# Minibinder recognition of a DUF86 domain-containing protein

The target was a DUF86 domain-containing protein from a Deltaproteobacteria bacterium.

Target sequence: MLIIREDQMEVLGNYMLNKFENALVTHLNLYFPEKCEAMGESGVREMIRHGIAQAKSYGIVIEYQVSRYINLMFMLGKDFDTDSALPWASEILLNSSFEGTFAKIETLCRAADTHSK

Starting binder sequence: NPPTYTAKEFVKKLAEIAPQFKDQLGELPDDMTNAQAEALIQKVMKADPEFAKVFEEEMAKPPQ

All structures and mutation effects were inferred from computational predictions, not measured.

## 1. Glu9Asp/Pro62Met

The predicted consequence of the binder mutations Glu9Asp/Pro62Met was preserved binding, and the parent sequence was kept. Either acid at position 9 only grazed target Met9. Position 62 hydrogen-bonded to target Arg5 through its backbone, which methionine supplied just as proline had.

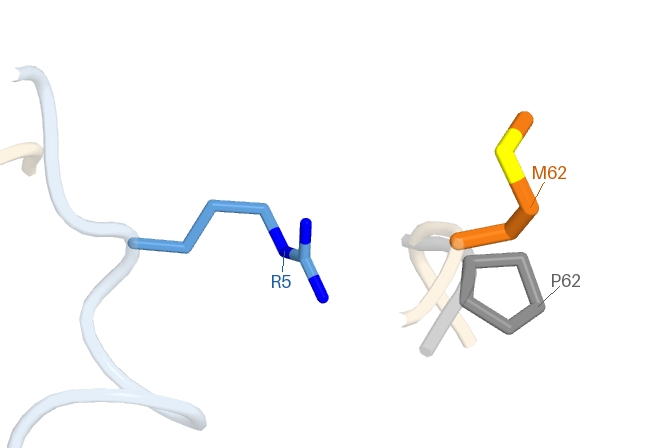
Pro62Met beside target Arg5, with the old side chain gray, the new one orange and the target residue blue. Dashes in these pictures mark polar contacts in a single prediction; the description keeps to bonds found in a majority of the models.

## 2. Glu9Asn/Phe51His

According to the prediction, Glu9Asn/Phe51His made the binder worse at holding the target, and it was discarded. Binder Phe51 had rested against target Tyr15 and Met16, whereas Glu9 was peripheral. A polar imidazole may suit that hydrophobic patch poorly, but the candidate could not be placed reliably enough to tell.

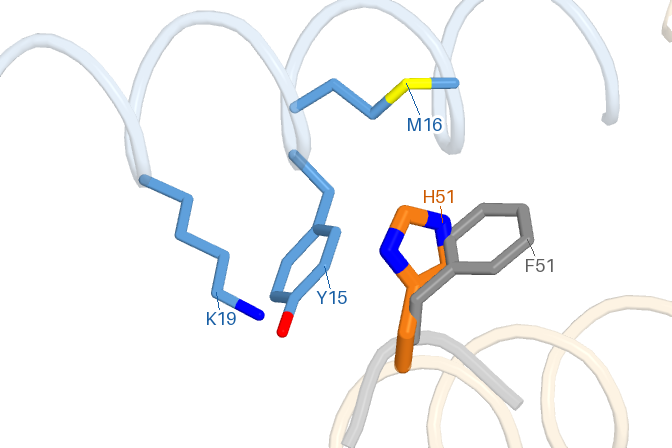
Phe51His with target Tyr15, Met16 and Lys19.

## 3. Tyr5Phe/Glu16Gly/Ile17Leu

The computed effect of Tyr5Phe/Glu16Gly/Ile17Leu on binding was neutral, so the parent sequence stood. Phe5 kept the main-chain hydrogen bond to target Ile4. Gly16 gave up a salt bridge to target Lys56, and Leu17 drew back from target Gly13, suggesting that neither contact was essential.

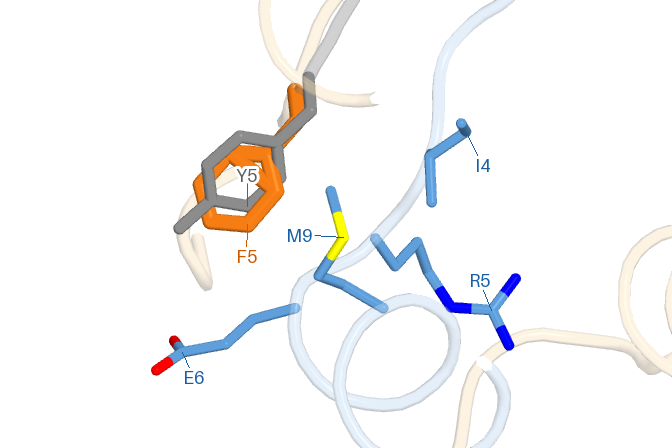
Tyr5Phe with target Ile4, Arg5, Glu6 and Met9.

## 4. Phe21Arg/Glu58Asn

Phe21Arg/Glu58Asn weakened predicted binding and was dropped. Phe21 had lain against target Met16, and Glu58 against target Gln8, Val11 and Leu12. Placing a charge beside methionine, or shortening residue 58, may have cost nonpolar contact, although no dependable model of this complex emerged.

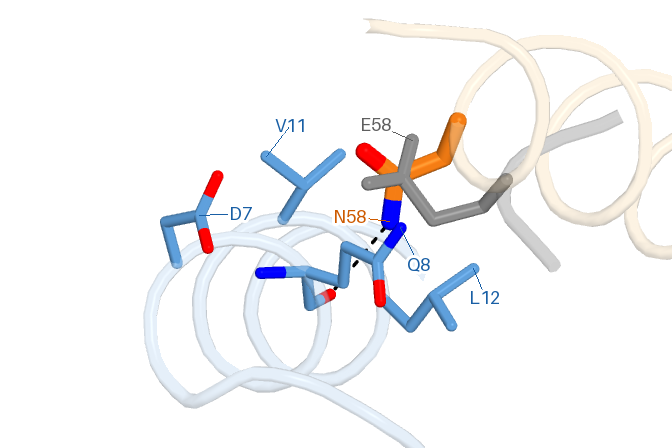
Glu58Asn with target Asp7, Gln8, Val11 and Leu12.

## 5. Asp23Ser

According to the prediction, Asp23Ser made the binder no better or worse at holding the target, and it was not adopted. Neither side chain made a consistent contact across the interface.

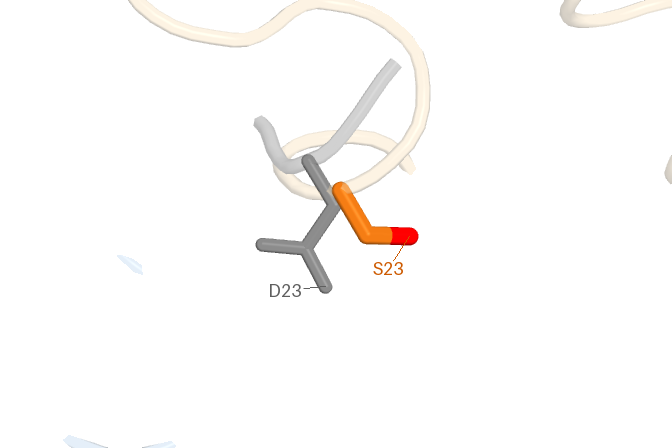
Asp23Ser, with no target residue near enough to be drawn.

## 6. Leu14Met/Gln20Asn

The modelled effect of Leu14Met/Gln20Asn on binding was a large improvement, and this candidate became the parent sequence. Leu14 had touched only target Met16, whereas the longer, flexible Met14 also reached target Met9, Leu12 and Gly13. Asn20 kept the hydrogen bond to the backbone of target Met16 and lost one to target Glu63, but the shorter amide nestled against both residues and target Phe20.

Nearby, binder Pro19 gained contact with target Val66, and binder Asp23 came close to the similarly charged target Glu63. This candidate could not separate the contributions of the two mutations.

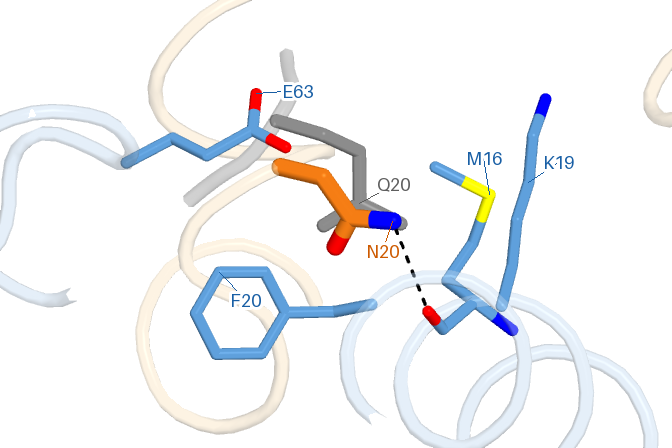
Gln20Asn with target Met16, Lys19, Phe20 and Glu63.

## 7. Pro2Ile/Phe21Tyr/Glu58Arg

The predicted consequence of Pro2Ile/Phe21Tyr/Glu58Arg was greatly weakened binding, and the parent sequence remained. Ile2 gained contact with target Glu6 and Tyr21 stayed on target Met16, but Arg58 lost contact with target Leu12. Binder Met14 also withdrew from target Met9 and Leu12, suggesting a loosened hydrophobic centre.

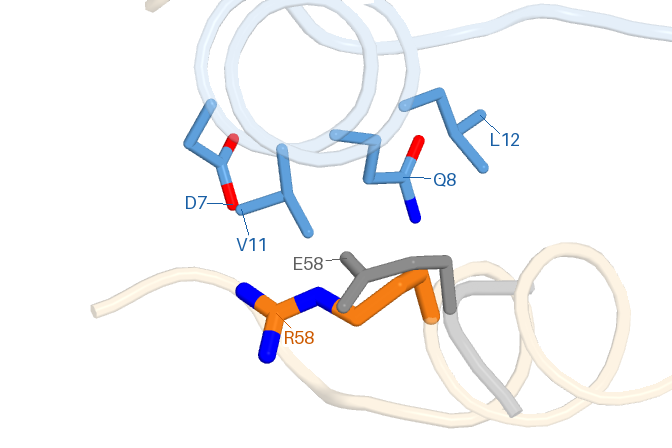
Glu58Arg with target Asp7, Gln8, Val11 and Leu12.

## 8. Pro3Ala/Val54Ala

Pro3Ala/Val54Ala left the binder's predicted hold about the same and was not carried forward. Ala3 lost proline's packing against target Glu6 but retained the main-chain hydrogen bond, and Ala54 still touched target Tyr15. The surviving contacts apparently sufficed.

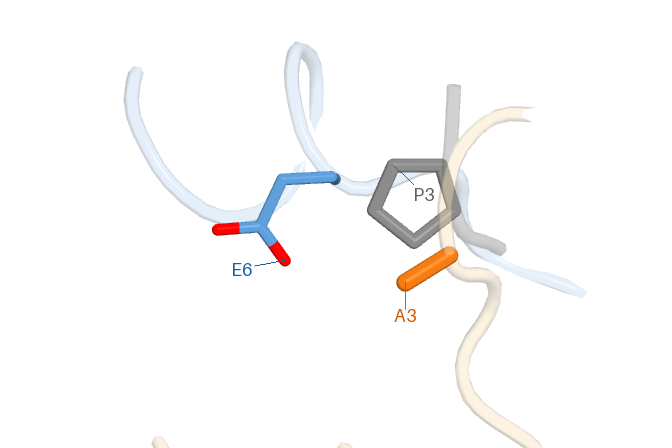
Pro3Ala beside target Glu6.

## 9. Phe10Met/Pro19Thr/Asp48Val

Judged against the parent sequence, the effect of Phe10Met/Pro19Thr/Asp48Val was a large reduction in predicted binding, and it was rejected. Met10 kept phenylalanine's partners. Pro19 had fitted among target Phe20, Ile52, Glu63 and Val66, whereas the more polar Thr19 met only target Met16 in a shifted complex. Val48 forfeited a salt bridge to target Lys19. Either loss could have contributed.

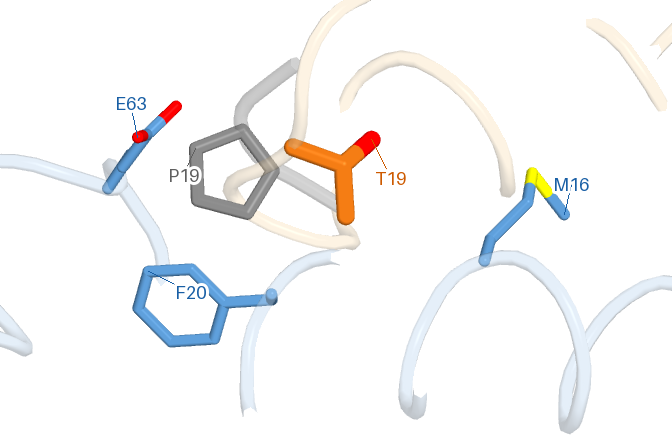
Pro19Thr with target Met16, Phe20 and Glu63, the old binder superimposed on the new pose.

## 10. Thr6Phe/Pro19Ile

Thr6Phe/Pro19Ile sharply weakened computed binding and was set aside. Both new side chains found partners: Phe6 met target Met1 and Ile3, while Ile19 exchanged target Ile52 for Val61 and Ile62. However, binder Asn20 lost its hydrogen bond to target Met16 and its packing against Met16 and Phe20. Proline's rigid ring may have positioned its neighbour in a way that hydrophobic bulk could not.

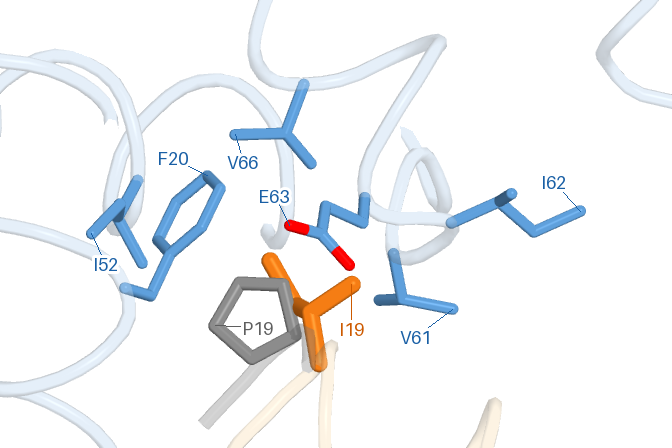
Pro19Ile with target Phe20, Ile52, Val61, Ile62, Glu63 and Val66.

## 11. Ala7Arg/Asn20Gln/Phe51Leu

According to the prediction, Ala7Arg/Asn20Gln/Phe51Leu made the binder far worse at holding the target, and it was not kept. Position 7 remained marginal, and Leu51 still met target Tyr15 and Met16. Gln20 preserved the hydrogen bond but lost asparagine's packing, while binder Met14 parted from target Met9, Leu12 and Gly13. The longer amide may have held the surfaces apart, though its effect was not isolated.

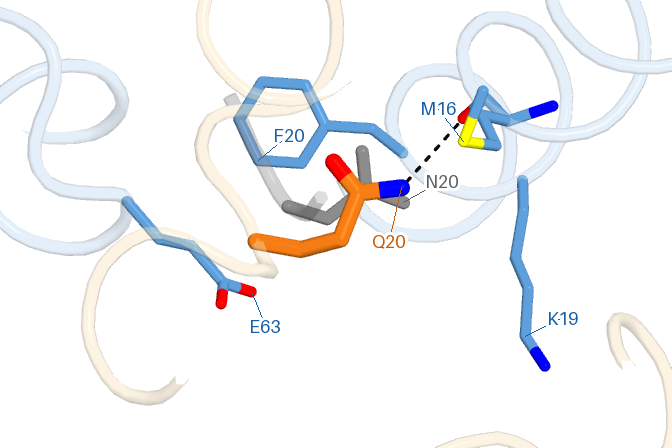
Asn20Gln with target Met16, Lys19, Phe20 and Glu63.

## 12. Ile17Tyr/Pro19Val/Lys61Gln

The predicted effect of Ile17Tyr/Pro19Val/Lys61Gln on binding was a large reduction, leaving the parent sequence in place. Gln61 retained the backbone hydrogen bond to target Arg5. The bulky Tyr17, however, left target Gly13 and Leu17, and Val19 abandoned proline's site for target Tyr64. This part of the binder appeared to have slipped out of position.

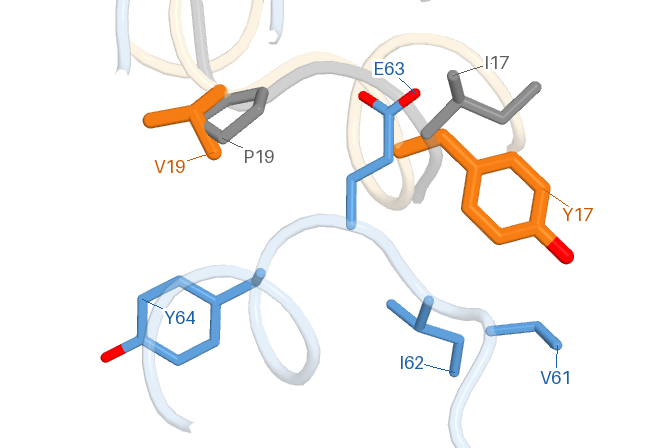
Pro19Val and Ile17Tyr with target Val61, Ile62, Glu63 and Tyr64, the old binder superimposed on the new pose.

## 13. Pro2Met/Asp23Ser/Val54Ile

The predicted consequence of Pro2Met/Asp23Ser/Val54Ile was strengthened binding, and all three mutations entered the parent sequence. Met2 lay along target Arg5, Glu6 and Asp7, where proline had made no lasting contact. Ser23 replaced a likely repulsion from target Glu63 with a hydrogen bond, an opportunity absent in candidate 5. The larger Ile54 reached target Leu12 as well as Tyr15. Any of these could have helped, despite some contacts lost elsewhere.

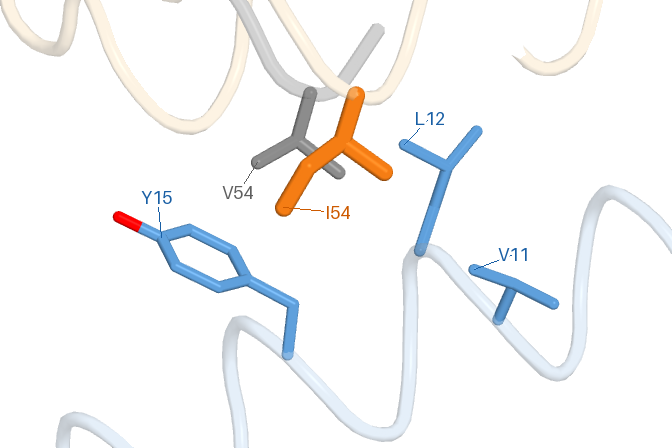
Val54Ile with target Val11, Leu12 and Tyr15.

## 14. Lys22Arg

According to the prediction, Lys22Arg made the binder better at holding the target, and it was carried forward. Lysine had touched target Val61 alone, whereas arginine also covered target Ile62, perhaps because its flat guanidinium group offered more surface. Binder Pro19 and Asn20 regained contact with target Ile52 and Glu63, respectively, and the hydrogen bond from binder Ser23 moved to the backbone of that glutamate.

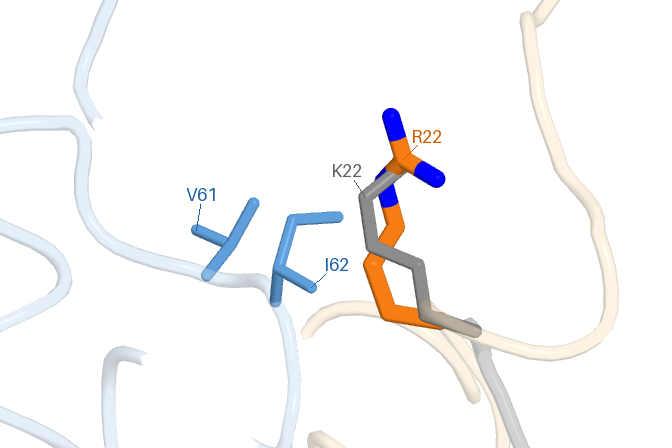
Lys22Arg with target Val61 and Ile62.

## 15. Met14Leu

Judged against the parent sequence, the computed effect of Met14Leu on binding was neutral, and methionine stayed. Leucine kept contact with target Leu12 and Gly13 but not Met9 or Met16. Methionine's extra reach thus seemed dispensable here, pointing indirectly to Asn20 as the larger contributor in candidate 6.

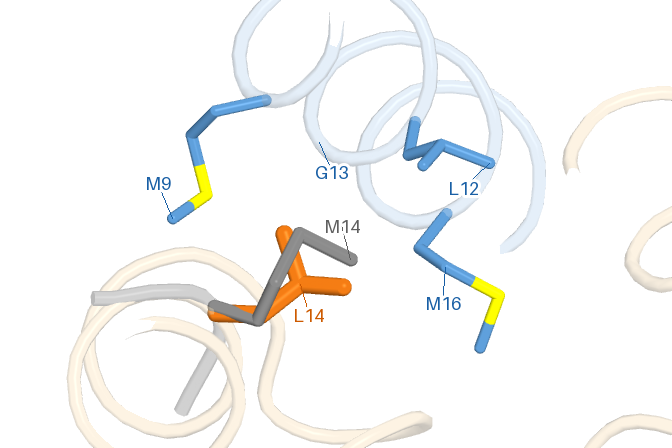
Met14Leu with target Met9, Leu12, Gly13 and Met16.

## 16. Lys13Arg/Glu50Asn

Lys13Arg/Glu50Asn preserved predicted binding and was not adopted. Arg13 leaned on target Met9 as lysine had, and Asn50 remained against target Tyr15, a contact that apparently needed no negative charge.

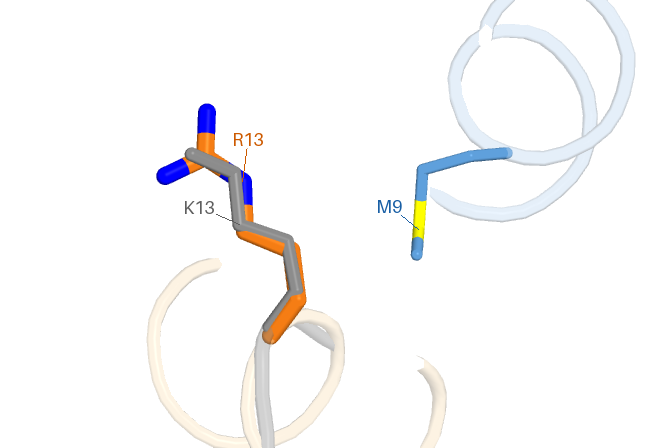
Lys13Arg beside target Met9.

## The resulting design

Candidate 14 was the best overall. It carried Pro2Met/Leu14Met/Gln20Asn/Lys22Arg/Asp23Ser/Val54Ile and was predicted to bind far better than the starting design, through a confidently modelled interface.

Final binder sequence: NMPTYTAKEFVKKMAEIAPNFRSQLGELPDDMTNAQAEALIQKVMKADPEFAKIFEEEMAKPPQ

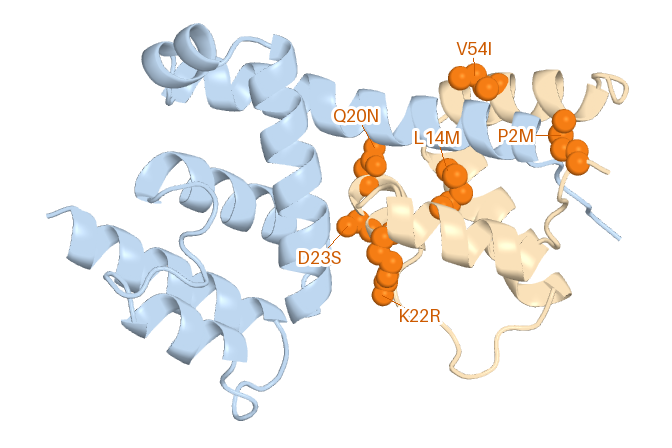
The final complex, with the target pale blue, the binder pale orange and the side chains that differ from the start as orange spheres.

## What the predictions favored

The predictions favored a hydrophobic binder face over target Met9, Leu12, Tyr15 and Met16, built from Phe10, methionine or leucine at 14, Phe21, Phe51, Ile54 and Phe55. Beside it, rigid Pro19 and the short amide of Asn20 fitted around target Phe20 and Glu63. Arg22 covered target Val61 and Ile62, and uncharged Ser23 suited the neighbourhood of target Glu63. Binder positions 3, 5, 61 and 62 held the target's N-terminal segment through backbone hydrogen bonds, which survived the substitutions tried there.

The clearest changes to avoid were replacing binder Pro19 and lengthening Asn20. Candidates that altered Phe21, Phe51 or Glu58 also lost predicted binding. All of these changes came with other mutations, so each warning remained an inference from combinations.